# Side-chain preferences of a minibinder at a glutaredoxin surface

A tryptophan, set with a leucine between two cysteines, marks the binding site on this glutaredoxin family protein. The site spans helices and loops, where hydrophobic side chains mix with charged groups and accessible backbone. The binder has 89 residues and meets this surface with its first two helices.

Target sequence: MCKGMKQVEGEHRGDVKLYALSTCLWCRRTRRLLDTLGVAYRYVEVDLLDEEQQRRAIEHIKKYNPLGSFPTMVVNDAIPIMGYKEKKIKEVLGFVD

Starting binder sequence: SPAETRRIIRDFLGEFKFLVMAFPEFLTAELRRRGLRASERVLREIAREYVRKVLEGTGLSDEIIERLFERFLRRFRREKPGLIRRLLQ

Co-folded model of the target and the binder:
Amino acid sequence: MCKGMKQVEGEHRGDVKLYALSTCLWCRRTRRLLDTLGVAYRYVEVDLLDEEQQRRAIEHIKKYNPLGSFPTMVVNDAIPIMGYKEKKIKEVLGFVD
Amino acid sequence: SPAETRRIIRDFLGEFKFLVMAFPEFLTAELRRRGLRASERVLREIAREYVRKVLEGTGLSDEIIERLFERFLRRFRREKPGLIRRLLQ
Repeated sequence: MCKGMKQVEGEHRGDVKLYALSTCLWCRRTRRLLDTLGVAYRYVEVDLLDEEQQRRAIEHIKKYNPLGSFPTMVVNDAIPIMGYKEKKIKEVLGFVD
Repeated sequence: SPAETRRIIRDFLGEFKFLVMAFPEFLTAELRRRGLRASERVLREIAREYVRKVLEGTGLSDEIIERLFERFLRRFRREKPGLIRRLLQ
């Protein structure tokens, strides 16, 4: 678990963790989607962490996303979603119609 | 659109620090998977594939992706010269 994660309140649809950068458009779009869906999640803006915490975050992210790219979402410590994937996010979190 | 293209490029350039941190393990794993020794040509090819994977689905042209790959590789060489020296040994 990365230090510095912020909790966003909402409907619990699993343990939703988002690894992001503060300047990243797709990271902001991912957060906007989660906020619109009303889902509880935690996120960290890795670029705002200190150098040691940034290194630890990258090592952790690579366990789920070998590219180490952003955004990376991890659901229930098991299901990674790499990049902005609206359909996949909705599917994994149970918003199917 | 030119504006969206500029934003995607900016975001990718902003990721360079973190991509440089992640790339060595990706490189080592690819060398092992392919049964290859490191060389300048192989390093460039694996770096190109890495950048193309990171930019997959963004809609950037091949020309822009190639230029971003060259910038990434230049940054990587600058920040990890010891690693490259050992690999190309």

However plausible, all structures and binding effects described here are computed rather than measured. Each trial alters the working design, the best-ranked sequence up to that point, and is compared with it.

## 1. A22L

With A22L, in the binder's first helix, the design ranks far worse. Binder Ala22 rests against target Lys62, whereas the leucine variant cannot be placed reliably on the target. A branched side chain may need more room than this position offers, and alanine stays.

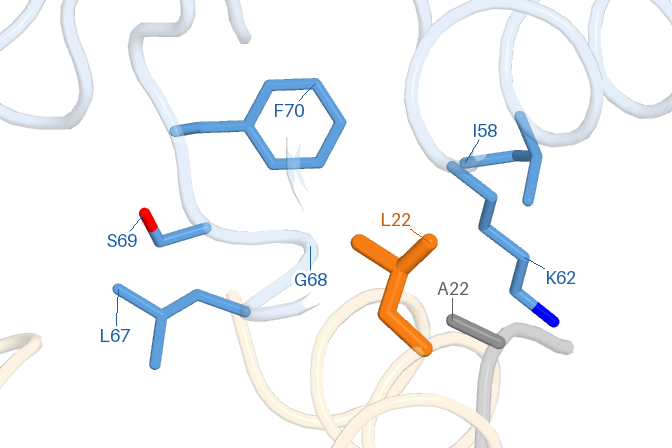
A22L near target Ile58, Lys62 and Leu67 to Phe70, with the old side chain gray, the new one orange and target residues blue. Dashes in these pictures mark polar contacts in a single prediction; the text goes by what most predictions agree on, which may be fewer bonds.

## 2. D11S

D11S outperforms the working design in silico by a wide margin. Binder Asp11, in the first helix, lies against target Cys24 and Leu25 and hydrogen-bonds to the Leu25 backbone. Serine preserves the bond and the packing at Leu25 while giving up Cys24. A small, neutral hydroxyl probably costs less to bury here than a carboxylate. Ser11 is carried forward.

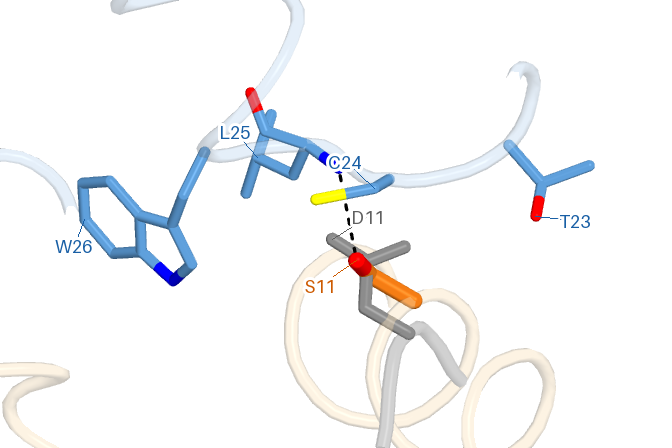
D11S beside target Thr23, Cys24, Leu25 and Trp26.

## 3. A22R

The replacement A22R is predicted to destabilize the complex severely. Binder Ala22 now grazes target Ile58, Lys62, Leu67 and Gly68; with arginine, no dependable arrangement of the complex emerges. Crowding is a likely cause, perhaps compounded by positive charge near target Lys62. The working design is unchanged.

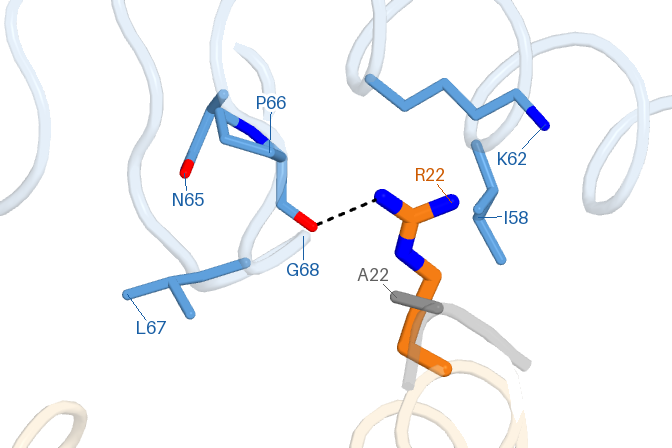
A22R with target Ile58, Lys62 and Asn65 to Gly68.

## 4. E15L

Under E15L, the modelled interface deteriorates sharply. Binder Glu15, midway along the first helix, touches target Leu21. Leucine might seem a natural partner for that hydrophobic residue, yet the variant has no trustworthy bound structure. The original contact does not explain this result, and glutamate remains.

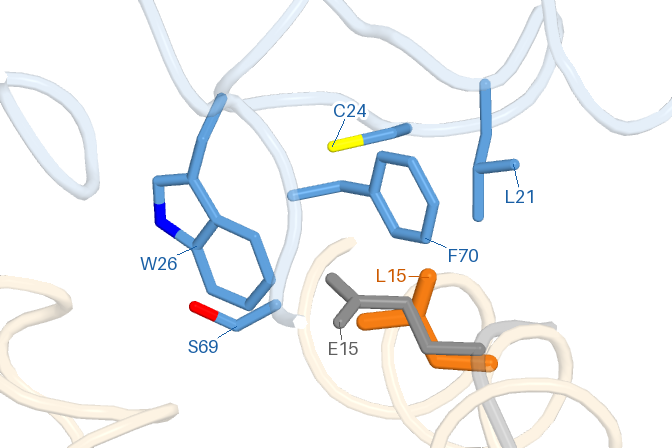
E15L among target Leu21, Cys24, Trp26, Ser69 and Phe70.

## 5. S11D/E25D

The pair S11D/E25D ranks worse. Binder Asp11 regains contact with target Cys24 and maintains the interactions with Leu25. Farther along the helix, binder Asp25 keeps the salt bridge that glutamate makes with target Lys62 and stays near the like-charged Glu59, but no longer packs against the lysine. Trial 2 suggests that losing serine contributes, although the effect of E25D is not isolated. Neither replacement is kept.

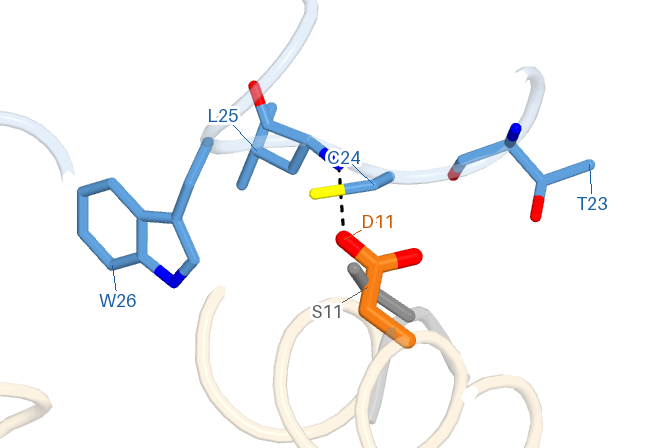
S11D next to target Thr23 through Trp26.

## 6. M21Y

M21Y is predicted to bind worse. Binder Met21, in the first helix, leans on target Ile58. Tyrosine retains that contact, reaches target Arg55 and hydrogen-bonds to Glu59, so the contacts alone do not account for the decline. Flexible methionine may fit this target helix more easily than a rigid ring, and it stays.

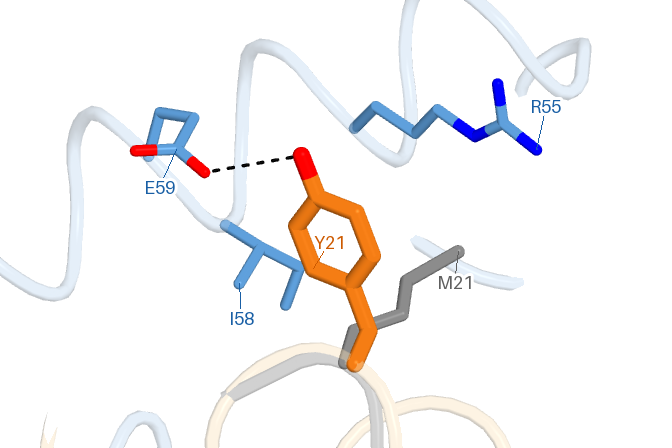
M21Y facing target Arg55, Ile58 and Glu59.

## 7. S11W/A22L

In silico, S11W/A22L greatly underperforms the working design. Binder Ser11 ordinarily bonds to the backbone of target Leu25, and binder Ala22 sits lightly against the target around Lys62. With both enlarged, the binder's placement becomes uncertain. A22L is already unfavorable alone, so little can be concluded about tryptophan. Both are discarded.

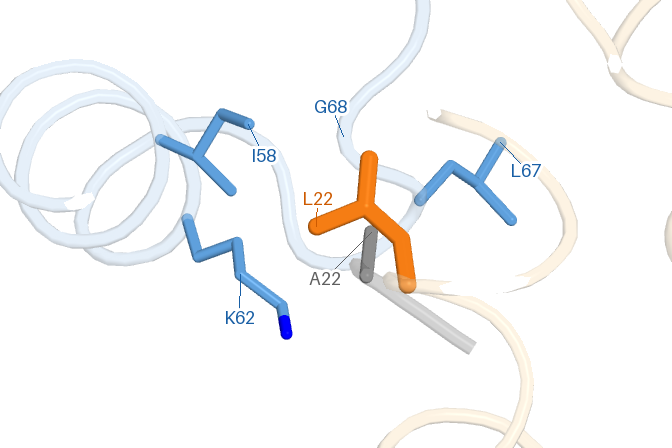
A22L amid target Ile58, Lys62, Leu67 and Gly68.

## 8. A29R

A29R ranks about level with the working design. Binder Ala29, late in the first helix, has no persistent partner, and arginine only brushes target Pro66. Elsewhere, binder Glu15 gains packing and a backbone hydrogen bond at target Phe70, while binder Arg7 approaches the like-charged target Arg29. Position 29 of the binder appears peripheral, and its alanine is retained.

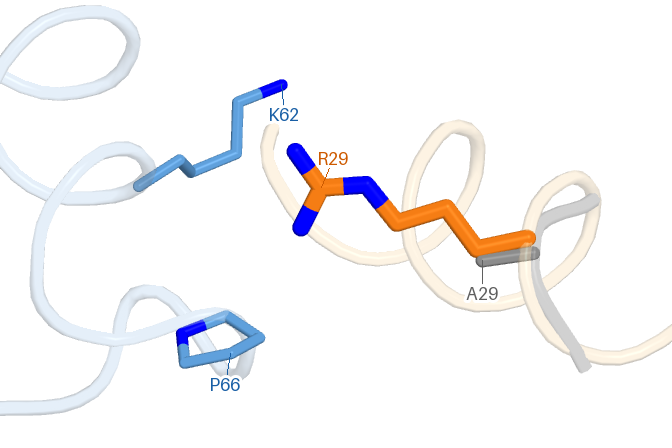
A29R with target Lys62 and Pro66.

## 9. E25D/F26Y

With E25D/F26Y, the modelled interface improves. Binder Asp25 holds both the packing and the salt bridge with target Lys62, and in this model it is clear of Glu59. Binder Tyr26 lies against target Leu67, as phenylalanine does. Binder Glu15 also gains contact with target Phe70, including a backbone hydrogen bond. The shorter acid may ease repulsion, but neither replacement can take the credit alone. Both enter the working design.

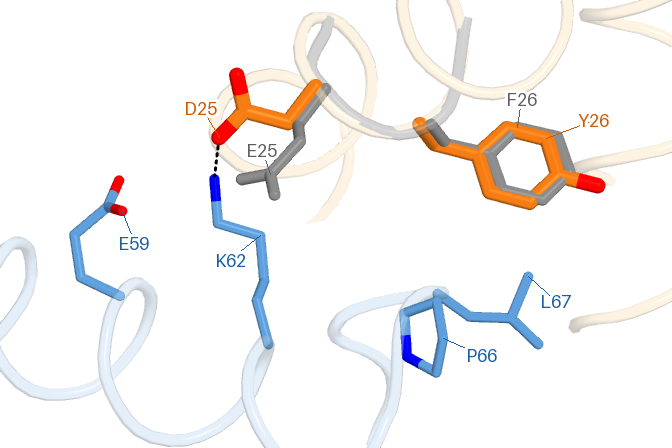
E25D/F26Y opposite target Glu59, Lys62, Pro66 and Leu67.

## 10. D25R

The charge reversal D25R is predicted to destabilize the complex. Binder Asp25 pairs with target Lys62; arginine pairs with target Glu59 instead, while still pressing against the positive lysine. Binder Arg7 also moves near target Arg29. The new salt bridge apparently fails to offset the lost one and the added repulsion, so aspartate stays.

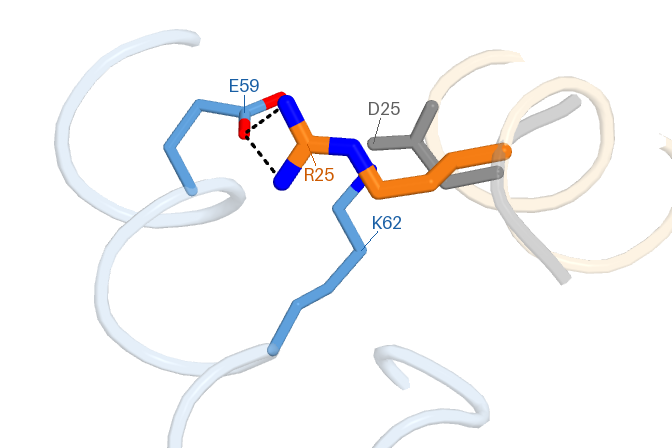
D25R alongside target Glu59 and Lys62.

## 11. S11Y

S11Y ranks far worse. The hydrogen bond from binder Ser11 to the target Leu25 backbone disappears, and tyrosine merely skims target Thr23 and Leu25. Both side chains carry a hydroxyl, but the ring probably holds it too far out to reach the same backbone group. Serine is kept.

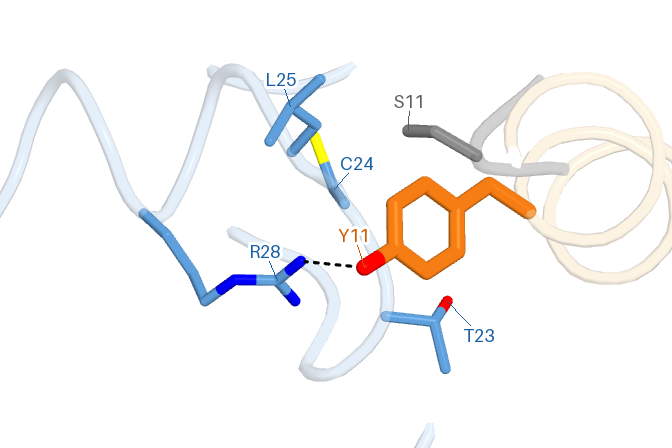
S11Y near target Thr23, Cys24, Leu25 and Arg28.

## 12. L19Y

The first-helix replacement L19Y underperforms in silico. Leucine and tyrosine both contact target Ser69, and the differences lie nearby: binder Glu15 loses its packing and hydrogen bond at target Phe70, and binder Lys17 loses its salt bridge with target Glu51. The larger ring may shift the helix off these partners. Leu19 remains.

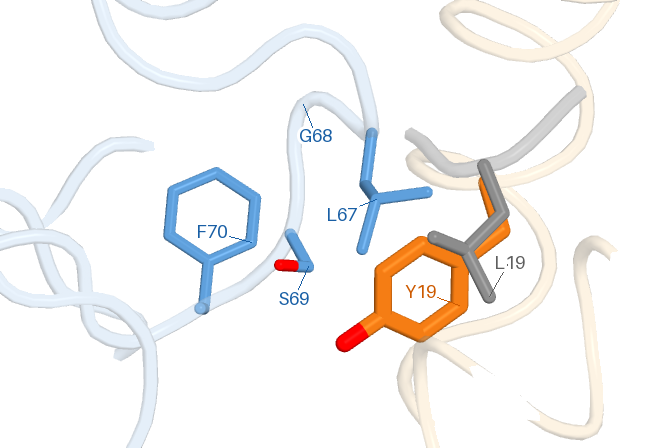
L19Y beside target Leu67, Gly68, Ser69 and Phe70.

## 13. V54F

For V54F, in the binder's second helix, predicted binding is much worse. Binder Val54 meets target Leu67 and Ser69, while phenylalanine keeps only Ser69. Binder Leu19 also leaves target Ser69, and binder Glu15 disengages from target Phe70. The added bulk plausibly wedges this target loop away from the first helix. Valine stays.

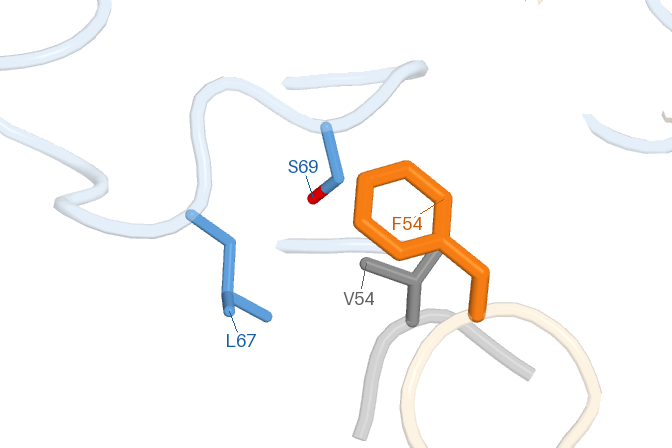
V54F with target Leu67 and Ser69.

## 14. M21R/A22N

The modelled interface deteriorates with M21R/A22N. Binder Met21 rests on target Arg55 and Ile58, whereas arginine makes only glancing contact with Glu51, Gln54 and Ile58. Binder Asn22 exchanges alanine's contact with target Lys62 for a hydrogen bond to the Gly68 backbone, so a somewhat larger residue can be accommodated here. Meanwhile, binder Lys17 loses target Glu51 and Gln54, and binder Arg7 nears target Arg29. Looser packing may outweigh the new bond, but the two replacements cannot be judged separately. Neither is adopted.

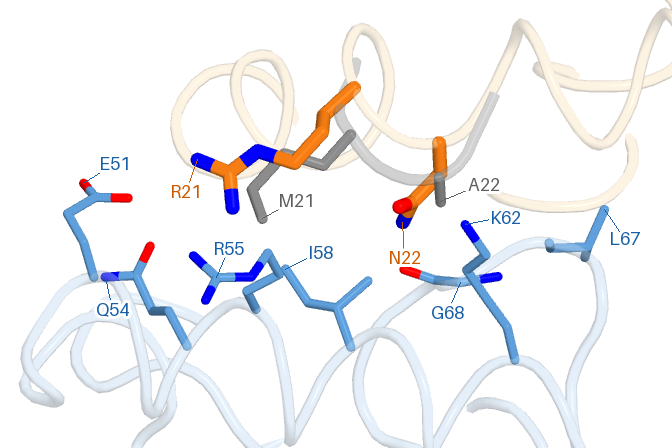
M21R/A22N among target Glu51, Gln54, Arg55, Ile58, Lys62 and Gly68.

## 15. F16E

F16E is predicted to stabilize the complex. Neither residue at this first-helix position touches the target consistently. Binder Lys17 loses its salt bridge with target Glu51, and binder Arg7 comes close to target Arg29, so the contacts do not explain the gain. An effect on the binder's own fold or charge is possible. Glu16 joins the working design.

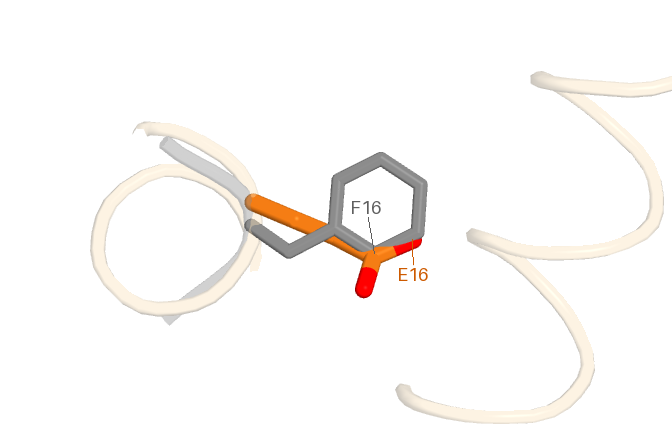
F16E, with no target residue near enough to be drawn.

## 16. E15Q/Y26L

The combination E15Q/Y26L ranks far worse. Like glutamate, binder Gln15 touches target Leu21 and Phe70 and bonds to the Phe70 backbone. Binder Leu26 takes over tyrosine's contact with target Leu67. These unchanged partners offer no explanation; the lost charge, the lost aromatic surface or both may matter. The pair is set aside.

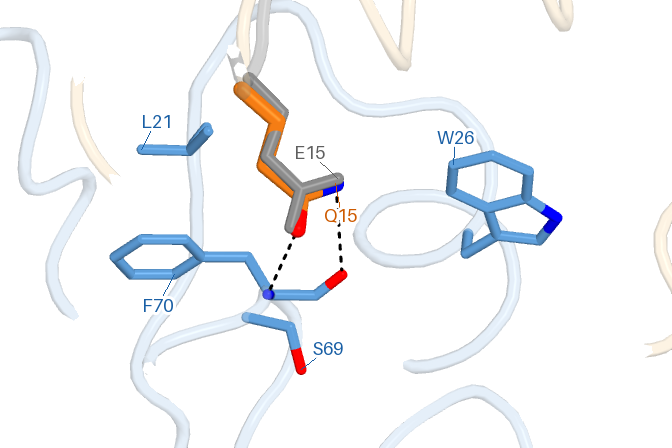
E15Q near target Leu21, Trp26, Ser69 and Phe70.

## What the target wants from a binder

The best design overall is that of trial 15, which carries D11S/F16E/E25D/F26Y. It ranks far better than the start, and its interface is predicted with confidence.

Final binder sequence: SPAETRRIIRSFLGEEKFLVMAFPDYLTAELRRRGLRASERVLREIAREYVRKVLEGTGLSDEIIERLFERFLRRFRREKPGLIRRLLQ

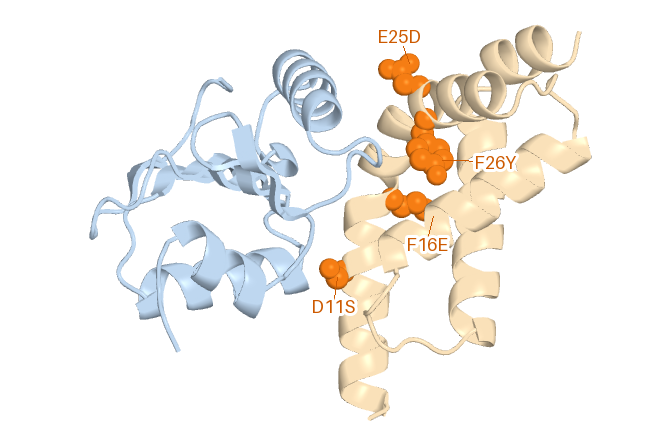
The final complex, with the target pale blue, the binder pale orange and side chains that differ from the start as orange spheres.

The modelled interface centers on binder Phe18, nestled among target Leu21, Val46, Asp47, Gln54, Ile58 and Phe70. Binder Tyr26, Tyr50, Lys53 and Val54 gather around target Leu67, with Tyr50 bonding to its backbone. Binder Ile8 and Thr58 meet the target's tryptophan, Trp26, and binder Glu4 pairs with target Arg29. Among these binder positions only 26 and 54 are varied, so the importance of the others is inferred from structure.

On the binder, the predictions favor a small, neutral hydrogen-bonding residue at 11, glutamate at 15, flexible methionine at 21, alanine at 22 and aliphatic side chains at 19 and 54. They also favor aspartate at 25 together with tyrosine at 26, and glutamate over phenylalanine at 16, away from direct contact. They disfavor aromatic bulk at 11, 19, 21 and 54, leucine at 15, leucine or arginine at 22, and positive charge at 25 beside target Lys62. Across these variants, preserving a close fit is predicted to serve binding better than reaching for new contacts with larger side chains.